The target is nitrogen regulatory protein P-II from Eubacteriales.

Target sequence: MVLLTVVLNKTECLDEILHAFAENGINGATILDSTGMAHTLSDDEDFRFIASLRQILDPDRESSKTILTVIDEGKIPLVSKIVNDATGGLNNPDTGIMFCTNVTYMEGFEKNNAI

Starting nanobody, numbered sequentially along the chain: DVQLVESGGGVVQPGGSLRLSCVASGYSVSSGTQGWYRQAPGKEREKVAHINLLGEPEYADSAKGRFTISRDESKNTVYLQMNSLRPEDTAAYYCRAYVYSRSQEYWGQGTLVTVSS

Structure prediction before any mutation:
Amino acid sequence: MVLLTVVLNKTECLDEILHAFAENGINGATILDSTGMAHTLSDDEDFRFIASLRQILDPDRESSKTILTVIDEGKIPLVSKIVNDATGGLNNPDTGIMFCTNVTYMEGFEKNNAI
Amino acid sequence: DVQLVESGGGVVQPGGSLRLSCVASGYSVSSGTQGWYRQAPGKEREKVAHINLLGEPEYADSAKGRFTISRDESKNTVYLQMNSLRPEDTAAYYCRAYVYSRSQEYWGQGTLVTVSS
Repeated sequence: MVLLTVVLNKTECLDEILHAFAENGINGATILDSTGMAHTLSDDEDFRFIASLRQILDPDRESSKTILTVIDEGKIPLVSKIVNDATGGLNNPDTGIMFCTNVTYMEGFEKNNAI
Repeated sequence: DVQLVESGGGVVQPGGSLRLSCVASGYSVSSGTQGWYRQAPGKEREKVAHINLLGEPEYADSAKGRFTISRDESKNTVYLQMNSLRPEDTAAYYCRAYVYSRSQEYWGQGTLVTVSS
């Protein structure tokens, strides 16, 4: 199991991503309101310490959405396709980033009973 | 515009087999998900099988081990192979697609399957 994290700057794509998750058996996700360091520091002239994230920012956006969901790691190609199709590609500037981290233990009720 | 046309229904004896086809037009089946649903007279429509964006199948308990959903992208067609048919499989079978570029589901008109001696 992995924790999928999608930091979505192109927030107009959120509904499309969530519907596609549901249609593909990804039935539970938590959405957080978030703000990136670069947008928080947009009046500062020195952004070199955040340069790796700067390629994904739109200076006109106030906030982002962060999507968290626990998935089987075999689902990574599926969710990558969904997010890239919906956003037009995460390689584009100020679109977003996604990454996975291992879940070594979890407990609780899950609503995702179909795969 | 998106259209789904089912075929392959008919009358078959118990233990027999049928293959349903759903020909899609107006979108590529690789750009969506597809499923088969059925509705017997007086009953609610129920999911039978689903195939995700990566072509991975999922089945209702009543269909597992007997039915196989598949997708042929070159023919833009989704199939349901139904084996070991039983009288309780008698229903109208509907193809469903969810098309991501349109954020919308689509349904075929259905094909009738009758399992009787």

All structures and effects described here are computed, with each outcome judged from a predicted interface rather than measured.

What does E58L do in the nanobody's CDR2?

Result: Predicted binding is weaker, so the starting design remains the incumbent. The change replaces a negative charge with a hydrophobic side chain. Neither version settles into a reliable position on the target, so contacts cannot explain the difference.

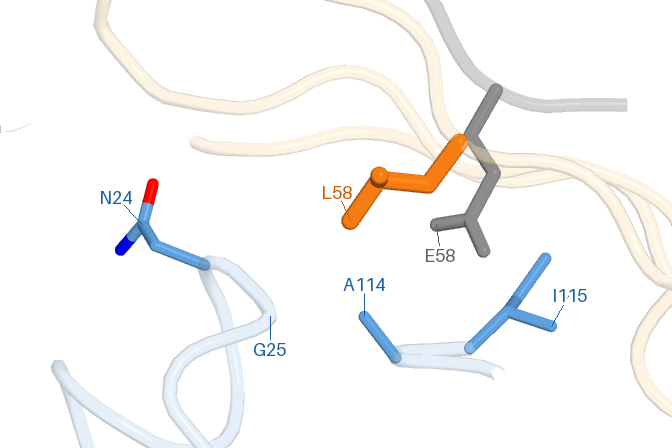
E58L near target Asn24, Gly25, Ala114 and Ile115, with the old side chain in gray, the new one in orange and target residues in blue. Only one of the repeated predictions is pictured each time, with dashes for its possible hydrogen bonds; only those that persist from model to model count as bonds in the text.

How does Y98W, in CDR3, compare with the start?

Result: Predicted binding is stronger, and this candidate becomes the incumbent. Where the tyrosine version has no dependable pose, Trp98 lies against His19 and Glu23 on a target helix. Its larger, two-ring side chain probably covers enough of that surface to anchor the loop.

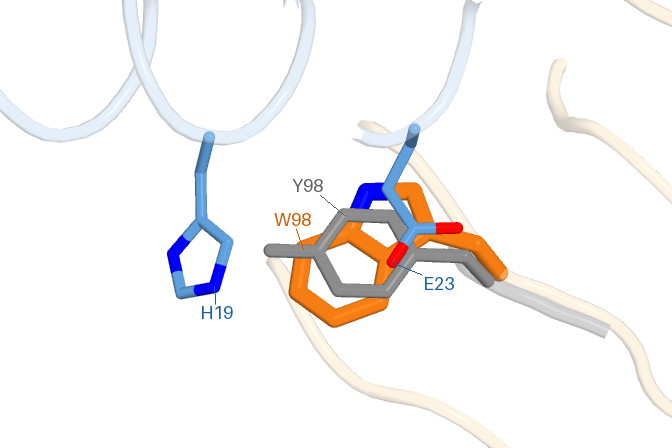
Y98W with target His19 and Glu23.

What happens with W98R at the same position?

Result: The model predicts much weaker binding, and Trp98 stays. Arginine might seem a natural partner for the target's Glu23, but the nanobody can no longer be placed with confidence. A flexible, charged chain apparently cannot replace the broad ring resting on His19 and Glu23.

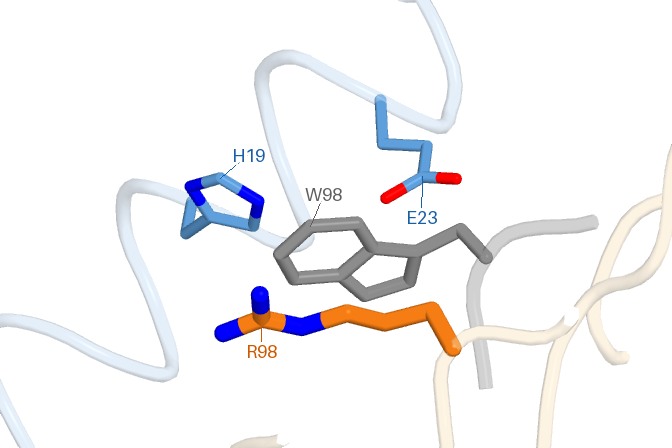
W98R with target His19 and Glu23.

Does the choice of isomer matter in the CDR2 change L54I?

Result: It does, and predicted binding weakens. The incumbent's Leu54 sits against the target's Pro77 and Leu78, a hydrophobic spot on a second helix, while the Ile54 candidate has an uncertain pose. Isoleucine is just as greasy but branches closer to the backbone, which may spoil the fit. Leucine is kept.

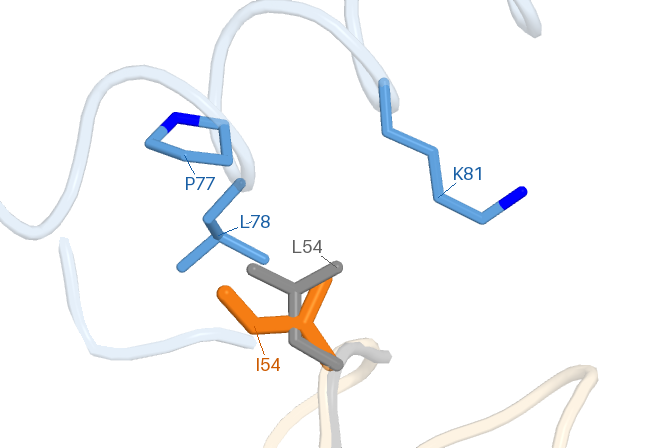
L54I with target Pro77, Leu78 and Lys81.

What comes of Y100P in CDR3?

Result: Predicted binding is about the same, and the incumbent stands. Tyr100 contacts the target's Ala20 and Asp85 and hydrogen bonds to the backbone of Ile82 and Ala86, whereas Pro100 only grazes Glu16. The contacts do not explain why losing so much costs so little, though the tie suggests that tyrosine contributes less than it appears to.

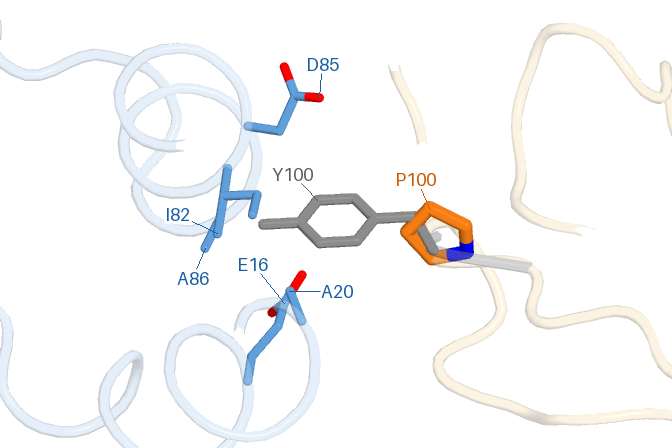
Y100P with target Glu16, Ala20, Ile82, Asp85 and Ala86.

How does H50N fare at the start of CDR2?

Result: This candidate is far weaker in predicted binding, so His50 remains. The histidine hydrogen bonds to the backbone of the target's Glu23, and with asparagine no convincing pose emerges. Asparagine can form hydrogen bonds too, but it may lack the reach or geometry for this one.

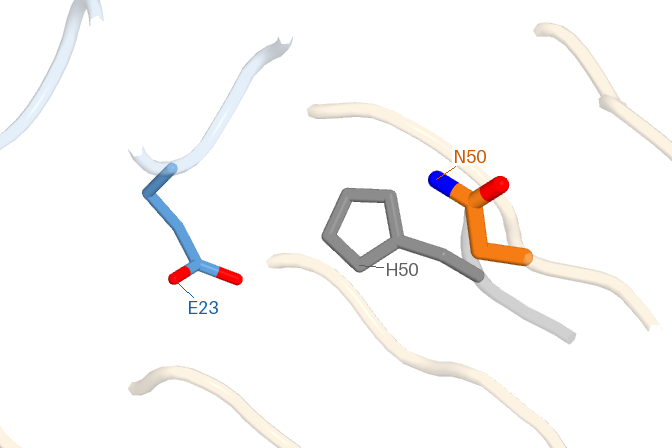
H50N with target Glu23.

What is the effect of L53G, further along CDR2?

Result: Predicted binding becomes much weaker, and the change is dropped. Leu53 meets the target's Asn24 through both packing and a backbone hydrogen bond, but the glycine version finds no reliable placement. Glycine could in principle keep the bond, so the likely costs are the missing side chain and a floppier loop.

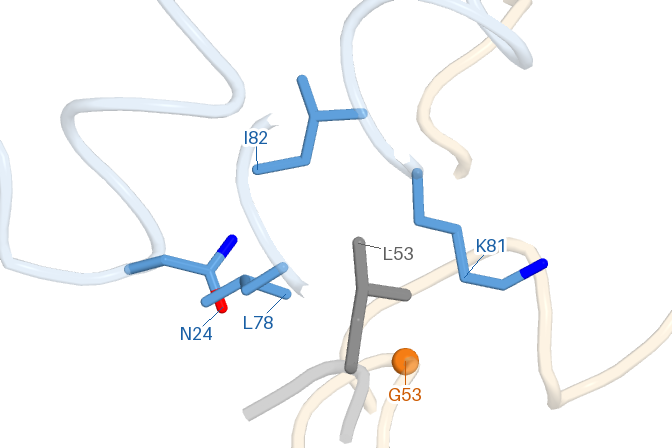
L53G with target Asn24, Leu78, Lys81 and Ile82.

What about R96K, which exchanges one positive residue for another at the base of CDR3?

Result: The prediction is for far weaker binding, and Arg96 is retained. Arginine forms a salt bridge with the target's Glu23, while lysine leaves the pose in doubt. Charge alone seems insufficient. Arginine's longer reach and flat tip, with several hydrogen bond donors, may be what suits this carboxylate.

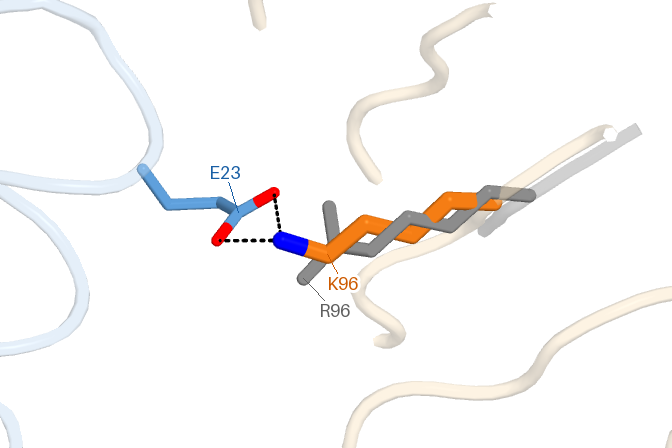
R96K with target Glu23.

How does the CDR2 loop respond to L54S?

Result: With serine, predicted binding is much weaker, and the incumbent is unchanged. Leu54's packing against the target's Pro77 and Leu78 gives way to an unresolved pose. A small polar side chain presumably offers those nonpolar residues too little surface.

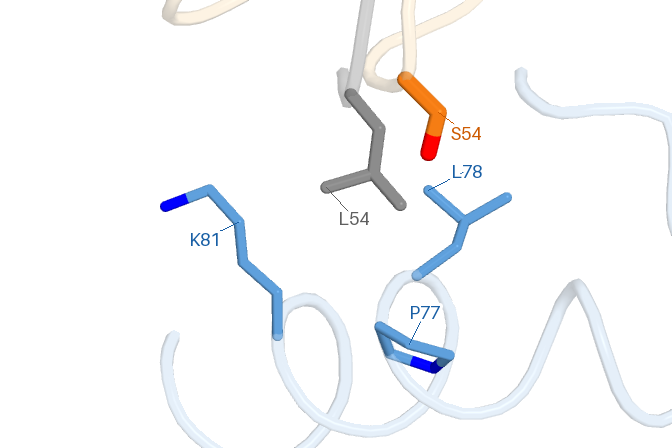
L54S with target Pro77, Leu78 and Lys81.

Where does W98N leave the design?

Result: It is left with far weaker predicted binding, so tryptophan stays. The Asn98 candidate has no trustworthy pose to compare with Trp98 lying across the target's His19 and Glu23. Although both are polar, a small polar partner seems to serve them poorly, which again points to the value of the ring's area.

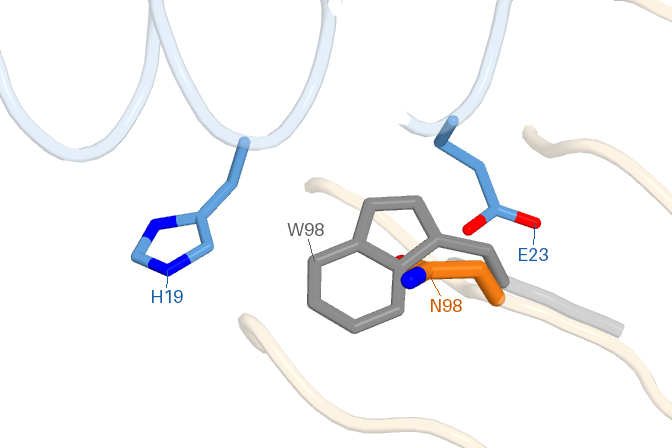
W98N with target His19 and Glu23.

What does Y100L do in CDR3?

Result: Binding is predicted to be stronger, making this the new incumbent. Leu100 rests against the target's Glu16 and Asp85, giving up tyrosine's Ala20 contact and its hydrogen bonds to the backbone of Ile82 and Ala86.

Other contacts shift too. The nanobody's Thr33 gains a hydrogen bond to target Glu23, and its Ser103 now meets His19. Meanwhile, His50 loses its bond to the Glu23 backbone and Asn52 leaves Asn24. Leucine may allow better seating than bulky tyrosine while supplying packing that proline lacks, though the gain cannot be pinned on one contact.

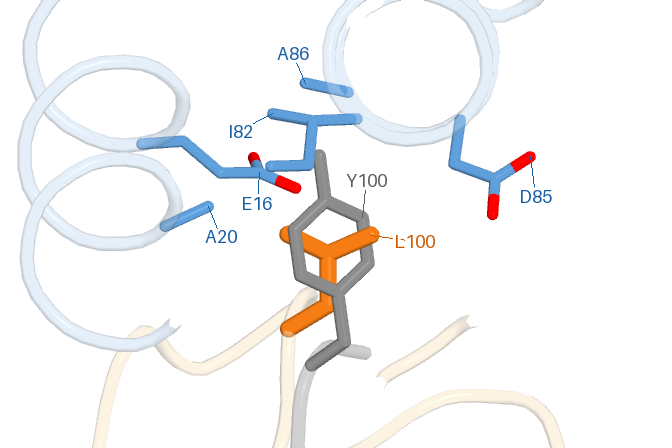
Y100L with target Glu16, Ala20, Ile82, Asp85 and Ala86.

How does the bulkier L54W compare in CDR2?

Result: Much weaker binding is predicted, and Leu54 stays. In this incumbent the leucine touches the target's Lys81 as well as Pro77 and Leu78, whereas the tryptophan candidate cannot be positioned reliably. The ring may simply be too large. Taken with isoleucine and serine, this suggests a site sensitive to both size and shape.

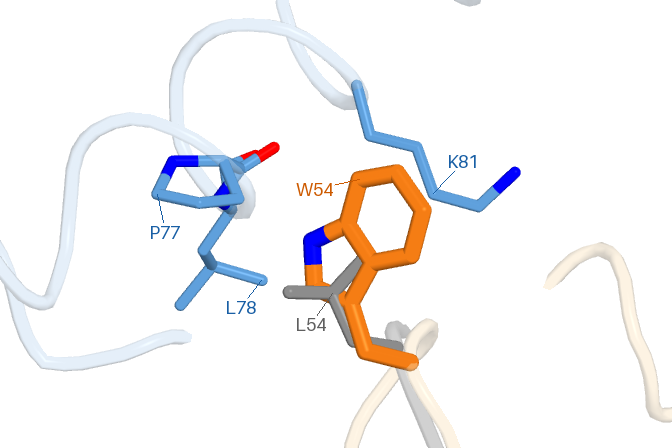
L54W laid onto the earlier design's pose, with target Pro77, Leu78 and Lys81.

What follows from W98L in CDR3?

Result: Predicted binding turns far weaker, and the change is discarded. Trp98 now spans the target's His19, Ala20 and Glu23, and leucine yields no credible pose in its place. Being hydrophobic is apparently not enough here, since leucine has neither the size nor the flat face of tryptophan.

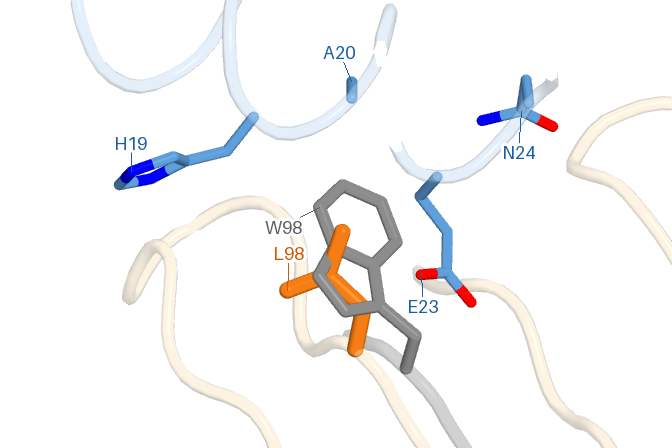
W98L with target His19, Ala20, Glu23 and Asn24.

What does L53M do in CDR2?

Result: Predicted binding is much stronger, and the candidate takes over as incumbent. Leu53 touches the target's Asn24 and Lys81. Met53 keeps both, reaches Ile82 and Asp85, and makes a backbone hydrogen bond to Asn24. Its longer, unbranched chain probably fits between the two helices more fully than leucine does.

Elsewhere in the nanobody, Ser30 in CDR1 gains a backbone hydrogen bond to target Lys81 and Leu100 adds a contact with Ala86, while Thr33 loses its hydrogen bond to Glu23.

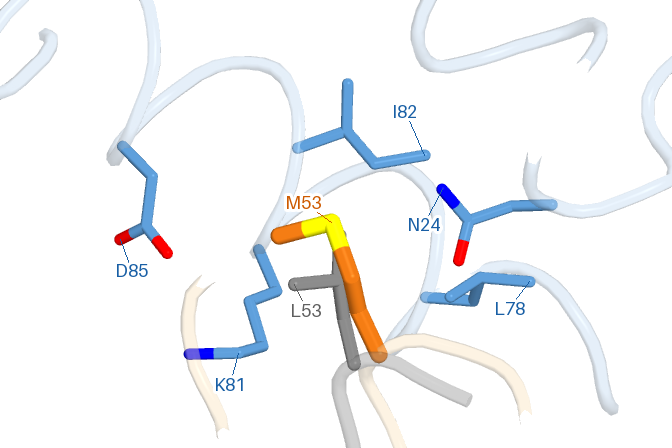
L53M with target Asn24, Leu78, Lys81, Ile82 and Asp85.

And what about N52M, one position earlier?

Result: This change weakens predicted binding, so Asn52 is kept. Asparagine sits against the target's Leu78, whereas Met52 contacts Asn24 instead. The nanobody's Thr33 and Ser103 gain hydrogen bonds to Glu23 and His19 respectively, but Ser30 loses its bond to Lys81 and Leu100 its contact with Ala86. The longer side chain seems to shift the nanobody toward the Glu23 helix at the expense of the other, a poor trade.

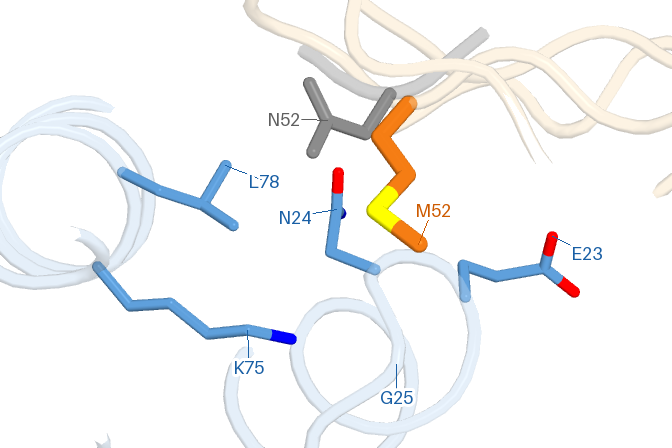
N52M with target Glu23, Asn24, Gly25, Lys75 and Leu78.

What difference does S103I make in CDR3?

Result: Predicted binding is essentially unchanged, and the incumbent keeps Ser103. Serine only brushes the target's Glu16 and His19, while isoleucine packs against both and against Asp15. The extra contact brings no clear benefit, perhaps because a hydrophobic side chain gains little beside exposed acidic residues.

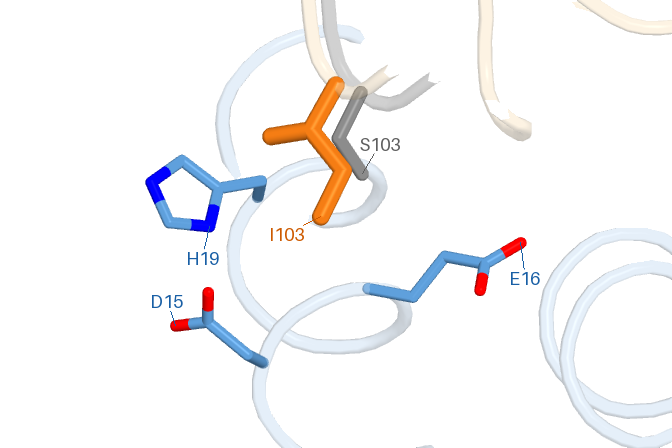
S103I with target Asp15, Glu16 and His19.

How does W98E play out in CDR3?

Result: The candidate's predicted binding is far weaker, and Trp98 remains. Of tryptophan's target partners, His19, Ala20 and Glu23, glutamate keeps only Glu23, bringing two negative charges close together. The nanobody's Ser30 also loses its bond to Lys81, Met53 its contact with Ile82, and Leu100 its contact with Ala86. Repulsion probably adds to the cost, but neutral and positive replacements also fare badly, so losing the ring is the likely common cause.

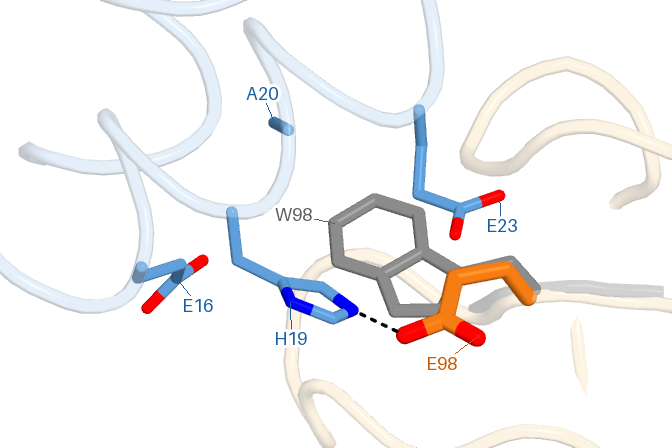
W98E with target Glu16, His19, Ala20 and Glu23.

The best design overall is L53M/Y98W/Y100L. Its predicted binding is much stronger than that of the start, and its modelled interface is moderately confident.

Final sequence: DVQLVESGGGVVQPGGSLRLSCVASGYSVSSGTQGWYRQAPGKEREKVAHINMLGEPEYADSAKGRFTISRDESKNTVYLQMNSLRPEDTAAYYCRAWVLSRSQEYWGQGTLVTVSS

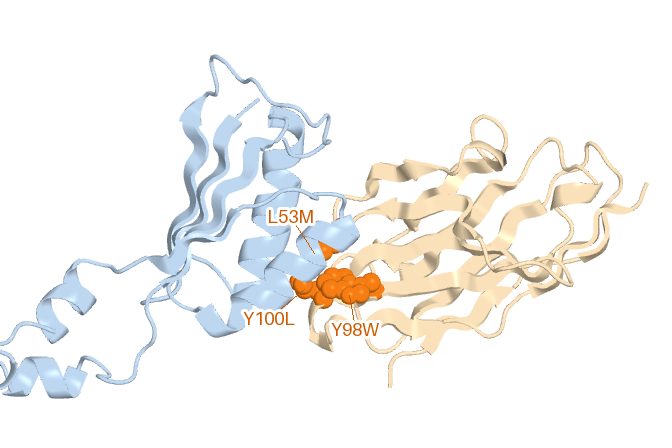
The whole final complex, with the target in pale blue, the nanobody in pale orange and the side chains that differ from the start as orange spheres.

The predictions favor a binder that spans two helical stretches of this target, Glu16 to Asn24 and Lys75 to Ala86. On the first, they favor tryptophan at nanobody position 98, covering His19, Ala20 and Glu23. Target Glu23 is a hub, also taking a salt bridge from Arg96, packing from Thr33 and, at its backbone, a hydrogen bond from His50.

Across to the second stretch, the predictions favor nonpolar side chains of particular shapes: long, flexible methionine at 53 for Asn24, Lys81, Ile82 and Asp85; leucine at 54 for Pro77, Leu78 and Lys81; and leucine at 100 for Glu16, Asp85 and Ala86. Compact Asn52 is preferred to methionine beside Leu78. The nanobody's Ser30 bond to Lys81 and Glu56 salt bridge to Lys75 complete the modelled interface, though neither position is varied here.

The predictions argue against smaller or charged side chains at 98, especially an acid beside Glu23, against glycine at 53, and against shrinking, enlarging or rebranching Leu54. Even the mild-looking H50N and R96K are costly, and added hydrophobic bulk at 103 offers no clear predicted gain.